The surface this nanobody covers is a largely hydrophobic helical patch, edged by acidic side chains and a loop with exposed backbone. It belongs to a putative acyl carrier protein from Enterobacteriaceae. All structures and binding effects described here are computed, and none has been measured.

Target sequence: MVNREIVMDYILSCLQDLVENGVEIKPDSDLVNDLGLESIKVMDLLMMLEDRFDISIPINILLNVKPPAQLMETLLPWLENK

Starting nanobody: QVQLVESGGGSVQAGGSLRLSCAASGTLDNVLFLGWFRQAPGKEREGVAALEVEDGATYYADSVKGRFTVSLDNAKNTVYLQMNSLKPEDTALYYCAALKVIVNPLGFEMLRFYWGQGTQVTVSA

Co-folded model of the target and the binder:
């Protein structure tokens, strides 16, 4: 069963692998400005999400989605319908 | 639908060079990124290099900056990875990847990765 906690925990786990050591990751951290996530790492994140949840990623993740909490909220409707 | 076919892998000694090619069949319309991922034995697949199709901007993993160069030949729909100063840690299965915008049945724009089958690069000490 996919729920908010499972989705959030996975997003944070992926970000811990992608972000430089010593950078604090919170649900409201800005992926670019706070975490310094470069485009190649964003592609890694998208790949990890597609693989873990077996879905296509909605494009609005690239447009206005900045913090992990907002990323989770954007993905959740697509996952609950699986 | 985009199909990707890699070539150019092989075995080389440390310090050597290889050039990977990835021929894309079909159109690059709505492809945002073309690039290369790799997976070493026992490790997660990781991004190596990517190119934005619209403006040609390139991005590299820190571990390959200054050694690898990604490029696109639009006339041939072929993306290249020039790998110089190869190290044993570069040993991996290299995948060509395309990140494309698709429209789902409900009319929403979605992102999808398309992958090649991979080409092996082995770098011996």
């Amino acid at each position: 069963m996919v729920n908010r906690e499972i989705v959030m925990d996975y997003i944070l786990s992926c970000l811990q692998d992608l972000v430089e050591n010593g950078v604090e990751i919170k649900p409201d951290s800005d992926l670019v400005n706070d975490l310094g996530l470069e485009s190649i790492k964003v592609m890694d994140l998208l790949m990890m999400l597609e693989d873990r949840f077996d879905i296509s990623i909605p494009i609005n993740i690239l447009l206005n989605v900045k913090p992990p909490a907002q990323l989770m909220e954007t993905l959740l409707p697509w996952l609950e319908n699986k | 639908q985009v199909q990707l076919v890699e070539s150019g892998g092989g075995s080389v000694q440390a310090g050597g060079s290889l050039r990977l090619s990835c021929a894309a069949s079909g159109t690059l319309d709505n492809v945002l990124f073309l690039g290369w991922f790799r997976q070493a034995p026992g490790k997660e697949r990781e991004g190596v290099a990517a190119l934005e199709v619209e403006d040609g901007a390139t991005y590299y993993a820190d571990s390959v900056k200054g050694r690898f160069t990604v490029s696109l030949d639009n006339a041939k729909n072929t993306v290249y990875l020039q790998m110089n100063s190869l190290k044993p840690e570069d040993t991996a299965l290299y995948y060509c990847a395309a990140l494309k915008v698709i429209v789902n049945p409900l009319g929403f724009e979605m992102l999808r990765f398309y992958w090649g089958q991979g080409t092996q690069v082995t770098v011996s000490a």

Numbering runs sequentially along each chain, with no antibody scheme. The binder's framework and CDR3 start out around the target's Met43 and Met47, and CDR3 also runs along target residues Ser56 to Ile59. Each mutant is made from, and compared with, the best design so far, which I call the reference.

With L111F, predicted binding weakens. Leu111 in CDR3 makes a backbone hydrogen bond with the target's Ile57 and rests against its Ile59 and Leu62. The mutant cannot be placed reliably, so its contacts are unknown, but a rigid ring may be too bulky where leucine fits.

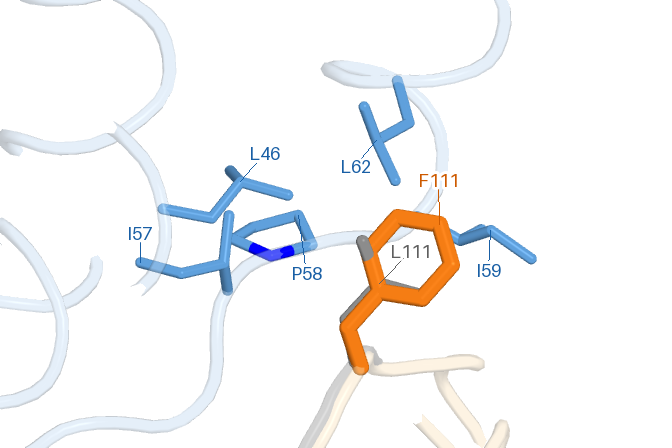
L111F beside target Leu46, Ile57, Pro58, Ile59 and Leu62, with the old side chain gray, the new one orange and the target's residues blue. The close-ups each come from a single predicted structure, whose polar contacts are dashed; the text follows the consensus of the predictions, so the two can differ.

Seemingly, F33R has higher predicted affinity than the reference. Phe33 in CDR1 contacts the target's Met43, and arginine keeps that contact while also reaching target Leu62, although the binder's Val101 eases away from target Ile59. Arginine's long aliphatic stem can lie against hydrophobic residues, and the extra reach may be what helps. F33R joins the reference.

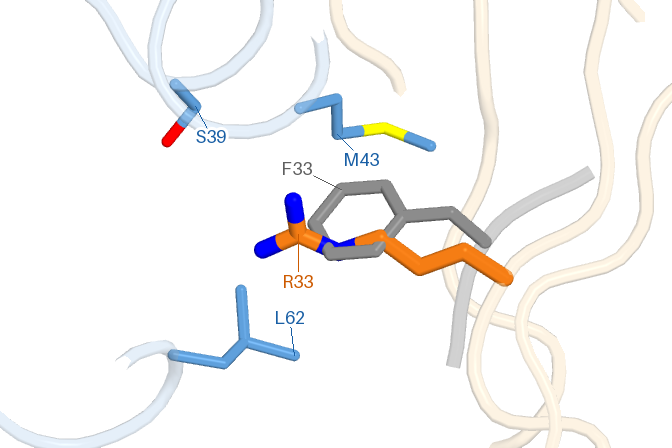
F33R with target Ser39, Met43 and Leu62.

The computed outcome of Y59W/F108Y/E109R is a large loss. In the reference, Tyr59 of CDR2 lies against target Ser39, while in CDR3 Phe108 meets target Trp78 and Glu109 pairs its backbone with target Ile59. The mutant enlarges both aromatics and reverses a charge. It has no dependable binding geometry, and the blame cannot be assigned to one change.

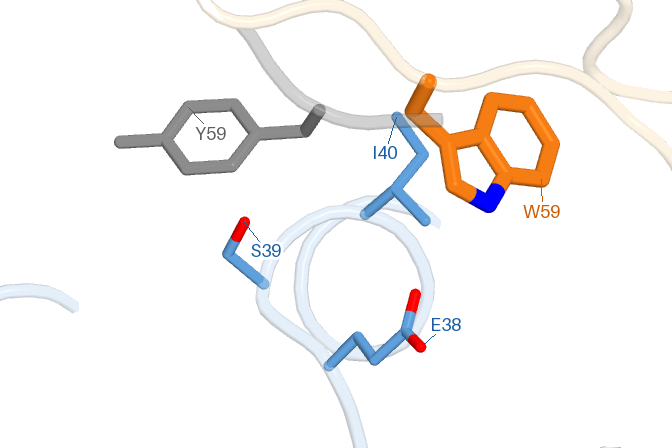
Y59W near target Glu38, Ser39 and Ile40.

N104S/L111M/R112L is predicted to underperform the reference by a wide margin. The binder's Asn104 only grazes target Trp78, and its Arg112 only grazes target Glu50 and Ser56, whereas Leu111 is well engaged. Losing leucine's branched shape or the positive charge near Glu50 could each matter, but the modelled complex is too uncertain to say.

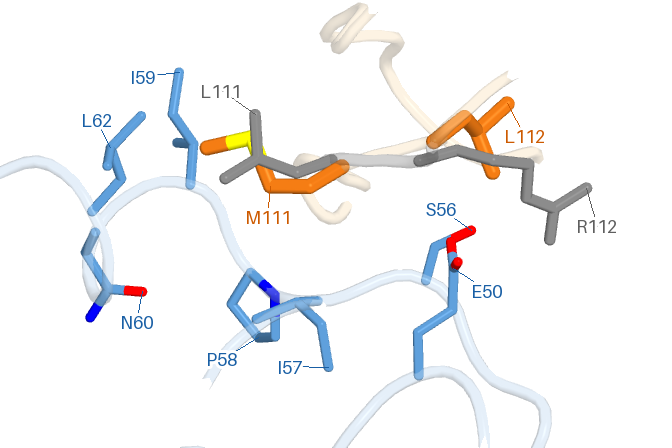
L111M and R112L, laid onto the earlier design's pose, with target Glu50, Ser56, Ile57, Pro58, Ile59, Asn60 and Leu62.

E109T is likely a setback for predicted binding. Threonine makes the same backbone hydrogen bond to target Ile59 as glutamate does, and packs against it too. The contacts offer no explanation for the drop.

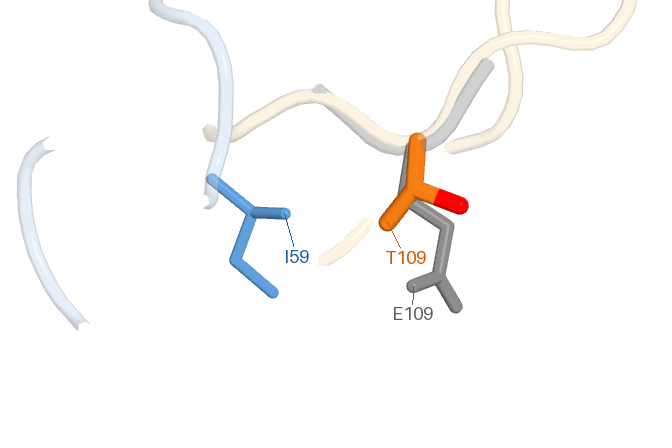
E109T next to target Ile59.

R33Q/V101I/F113K versus the reference: much weaker in the prediction. Phe113 in CDR3 sits among the target's Met43, Leu46, Met47 and Glu50, with a backbone hydrogen bond to Glu50. Putting a charged lysine into that mostly greasy site is a plausible cause. However, the mutant also gives up Arg33 and alters the lightly engaged Val101, and it yields no trustworthy pose.

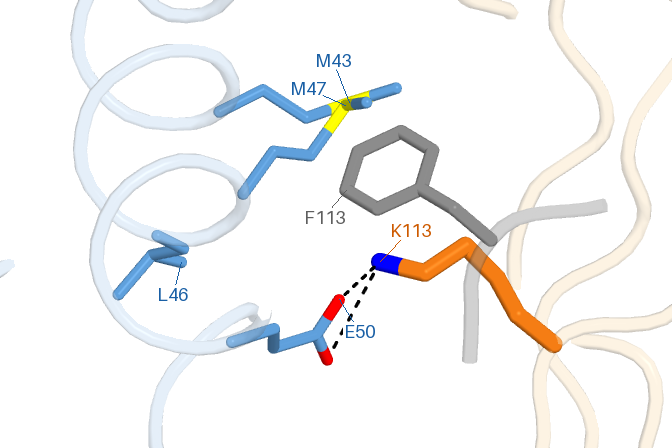
F113K among target Met43, Leu46, Met47 and Glu50.

With F113I alone, predicted binding weakens sharply, and the nanobody no longer settles into a clear position. Isoleucine is hydrophobic, but it is shorter than phenylalanine and branches close to the backbone. It probably cannot span the target helix from Met43 to Glu50 as the ring does.

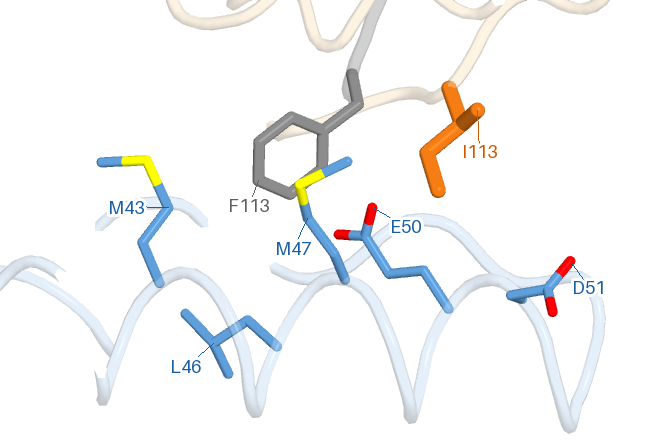
F113I with target Met43, Leu46, Met47, Glu50 and Asp51.

The affinity of F113L also comes out far lower in the calculation, again without a reliable placement. Leucine moves the branch further from the backbone, so isoleucine's branching is unlikely to be the whole problem. The site seems to want a broad, flat face, which suits the target's flexible methionines.

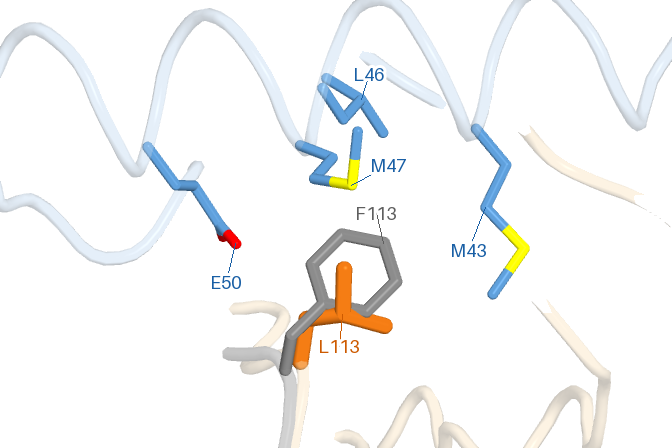
F113L with target Met43, Leu46, Met47 and Glu50.

For N104Y, the predicted result is a loss. Asn104 in CDR3 brushes target Trp78, and tyrosine instead brushes target Ser56. The larger ring trades one marginal contact for another, apparently finding nothing to settle against.

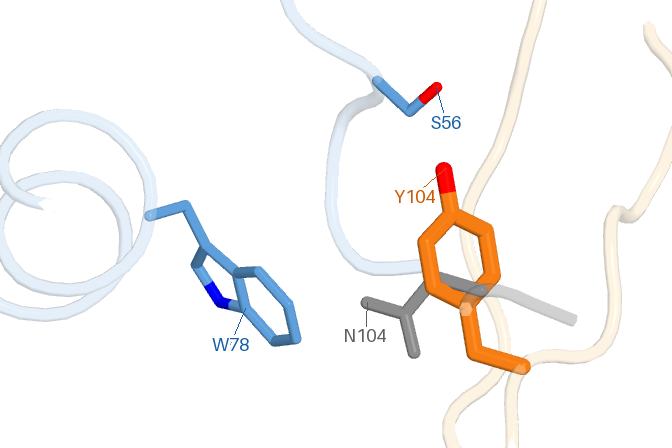
N104Y near target Ser56 and Trp78.

D55N/F108E/M110Q falls far short of the reference in modelled binding. Binder position 55, in CDR2, has no lasting contact either way, and Glu108 still lies against target Trp78. Met110 covers the target's Ser56, Ile57, Pro58 and Trp78, but glutamine holds only Ser56 and Trp78. The binder's Val101 regains target Ile59. Making two hydrophobic CDR3 residues polar probably costs packing, though their effects are not separated.

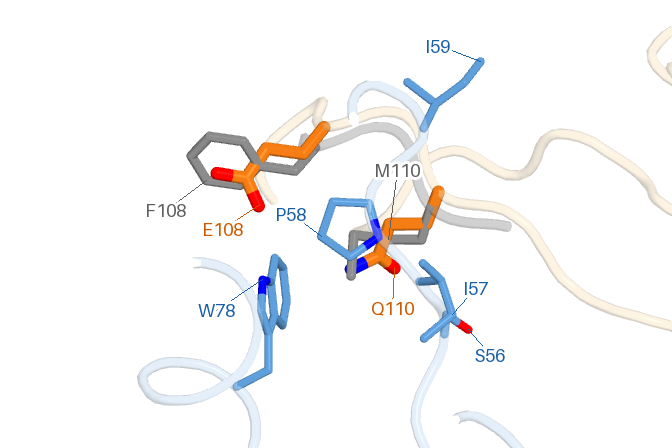
M110Q and F108E with target Ser56, Ile57, Pro58, Ile59 and Trp78.

M110F looks like a major setback for predicted affinity. Phenylalanine keeps the target's Ser56, Ile57 and Pro58 but loses Trp78. Elsewhere, the binder's Phe113 loses target Met43 while Val101 picks up target Ile59. This suggests that a stiff ring shifts CDR3, whereas methionine can bend to fit between the target's loop and its tryptophan.

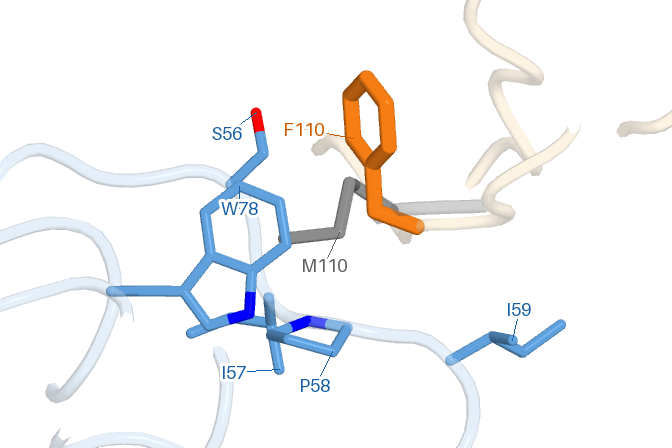
M110F with target Ser56, Ile57, Pro58, Ile59 and Trp78.

V101T/I102H/N104D against the reference: stronger, as computed. Thr101 skims target Ile59 just as valine did. His102 hydrogen bonds to target Ser56, where isoleucine had no stable contact, and Asp104 turns a glancing contact with target Trp78 into a hydrogen bond. Polar partners at this edge plausibly explain the gain, although no mutation is tested alone. All three are carried forward, and in this new reference the binder's Arg112 forms a salt bridge with target Glu50.

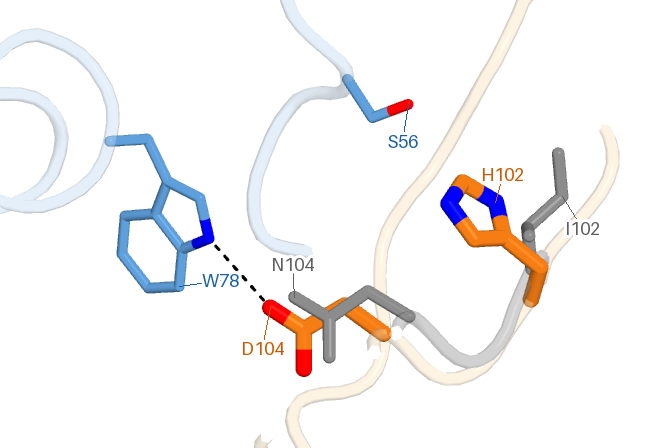
N104D and I102H with target Ser56 and Trp78.

With Y59L/M110Y/R112Y, modelled binding drops steeply. The mutant removes the ring beside target Ser39, replaces the adaptable Met110 with an aromatic, and discards the charge that pairs with target Glu50. No convincing complex emerges. The result is consistent with M110F, but any of the three changes could contribute.

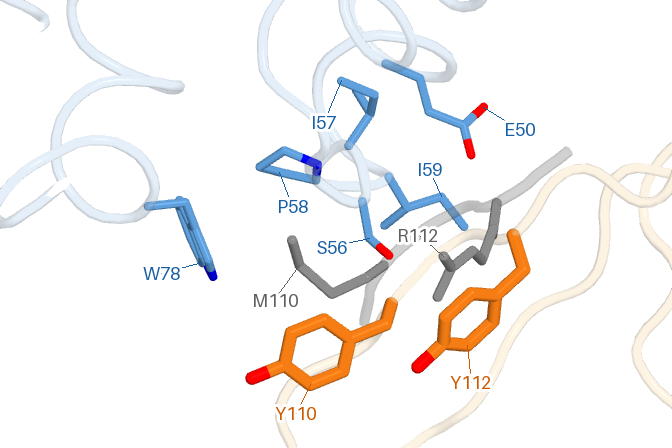
M110Y and R112Y, laid onto the earlier design's pose, with target Glu50, Ser56, Ile57, Pro58, Ile59 and Trp78.

Y59S appears to have lower affinity in the model. The binder's Tyr59 rests on target Ser39, while serine contacts target Ile40 and hydrogen bonds to its backbone. The salt bridge from binder Arg112 to target Glu50 also disappears. The new bond evidently does not make up for what is lost, perhaps because the smaller residue lets the binder shift.

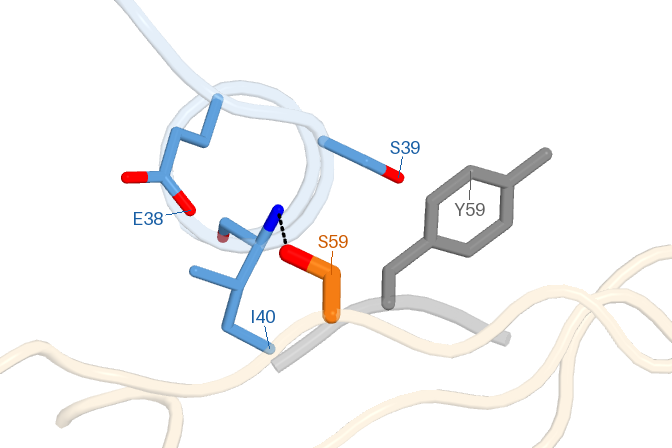
Y59S near target Glu38, Ser39 and Ile40.

Y59W on its own brings a large predicted loss. Tryptophan keeps the packing against target Ser39 and even adds a hydrogen bond to it, so the contacts do not account for the outcome. With both a smaller and a larger residue faring worse, tyrosine may simply be the best fit in size.

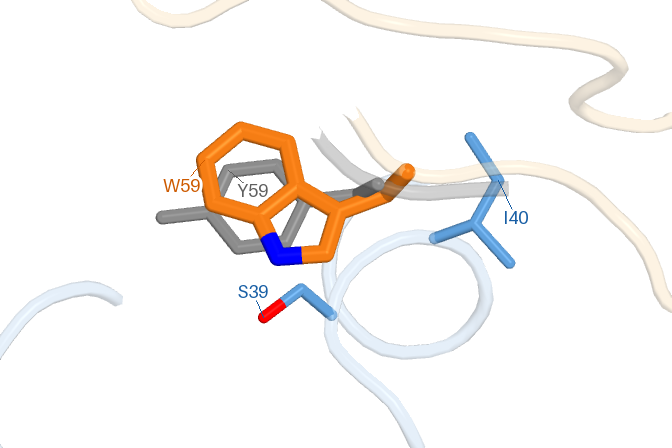
Y59W with target Ser39 and Ile40.

F108E/M110E/F113M is expected to underperform the reference badly, and its placement is unresolved. It puts negative charges where the binder meets target Trp78 and Pro58, on an already acidic protein, and removes the ring that lies on the methionine patch. Any of these could be costly.

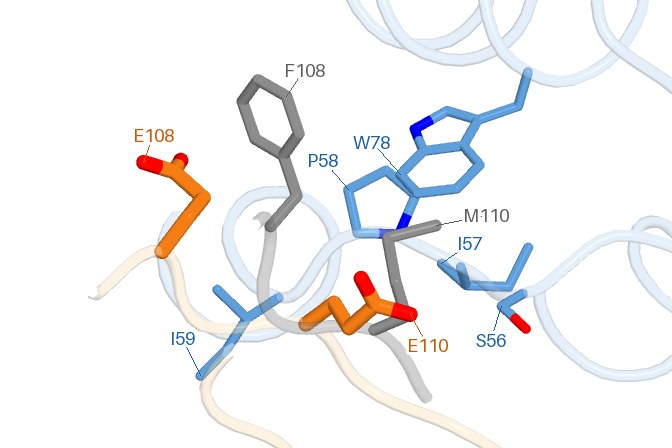
M110E and F108E with target Ser56, Ile57, Pro58, Ile59 and Trp78.

F113H is likely a severe setback, going by the prediction. Histidine keeps the backbone bond and packing with target Glu50 and adds another hydrogen bond to it, while the binder's Arg112 gains contact with target Ile55 and Ser56. But the packing on target Met43, Leu46 and Met47 is gone. Together with F113I and F113L, this suggests the position needs a ring that is both large and nonpolar.

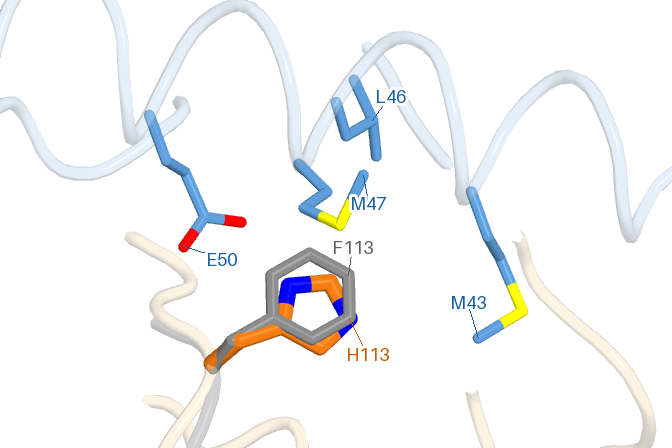
F113H with target Met43, Leu46, Met47 and Glu50.

R33F/R112Y/F113M compared with the reference: far weaker in the model, with no well-defined pose. The mutant undoes Arg33, which here hydrogen bonds to target Ser39 as well as contacting Met43 and Leu62. It also removes the binder's Arg112 charge and Phe113 ring, so several apparently useful features go at once.

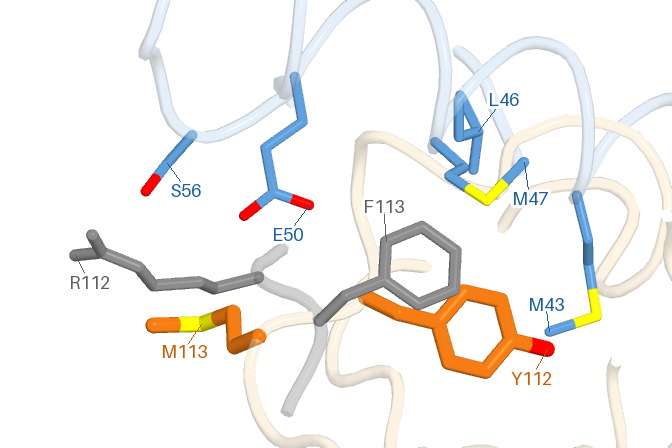
F113M and R112Y, laid onto the earlier design's pose, with target Met43, Leu46, Met47, Glu50 and Ser56.

With E109T, made this time on the reference carrying V101T/I102H/N104D, predicted binding improves, and the mutation is kept. The backbone bond and packing with target Ile59 are again unchanged, so the contacts do not explain the reversal. Dropping a negative charge might help more once Asp104 is in the same loop, but that is only a guess.

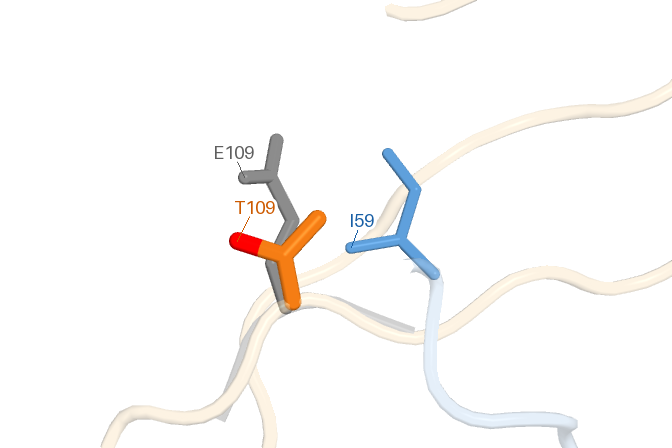
E109T beside target Ile59.

The best design overall is F33R/V101T/I102H/N104D/E109T. It is predicted to bind far better than the starting nanobody, with a confidently modelled interface.

Final sequence: QVQLVESGGGSVQAGGSLRLSCAASGTLDNVLRLGWFRQAPGKEREGVAALEVEDGATYYADSVKGRFTVSLDNAKNTVYLQMNSLKPEDTALYYCAALKTHVDPLGFTMLRFYWGQGTQVTVSA

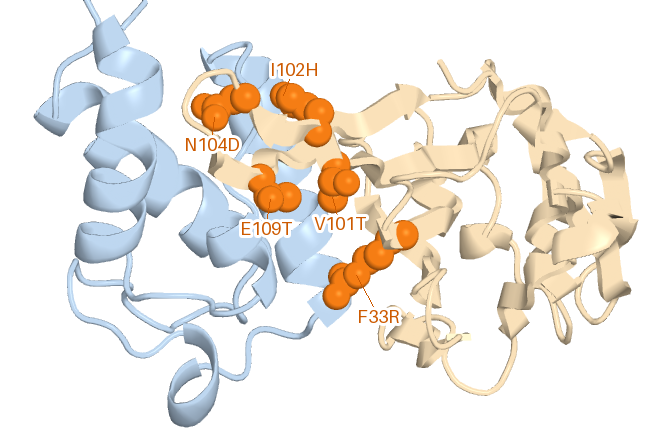
The whole final complex, with the target pale blue, the binder pale orange and side chains that differ from the start as orange spheres.

For this target, the predictions favor a hydrophobic core centred on binder Phe113, which covers the target's Met43, Leu46 and Met47, with framework residues Phe37, Arg45 and Trp115 also lying on the methionine patch. Along the target's Ser56 to Ile59 stretch, they favor backbone pairing through binder positions 109 and 111, leucine at 111, and a flexible methionine at 110 that reaches target Trp78 alongside Phe108.

Around that core, the preferred binder residues are arginine at 33 to reach target Leu62, tyrosine at 59 against target Ser39, and arginine at 112 opposite target Glu50. The polar set Thr101, His102 and Asp104 is favored as a group, and Thr109 only in its company. The predictions argue against aliphatic or polar replacements for Phe113, rings at 110 or 111, serine or tryptophan at 59, and giving up hydrophobic packing for an extra hydrogen bond.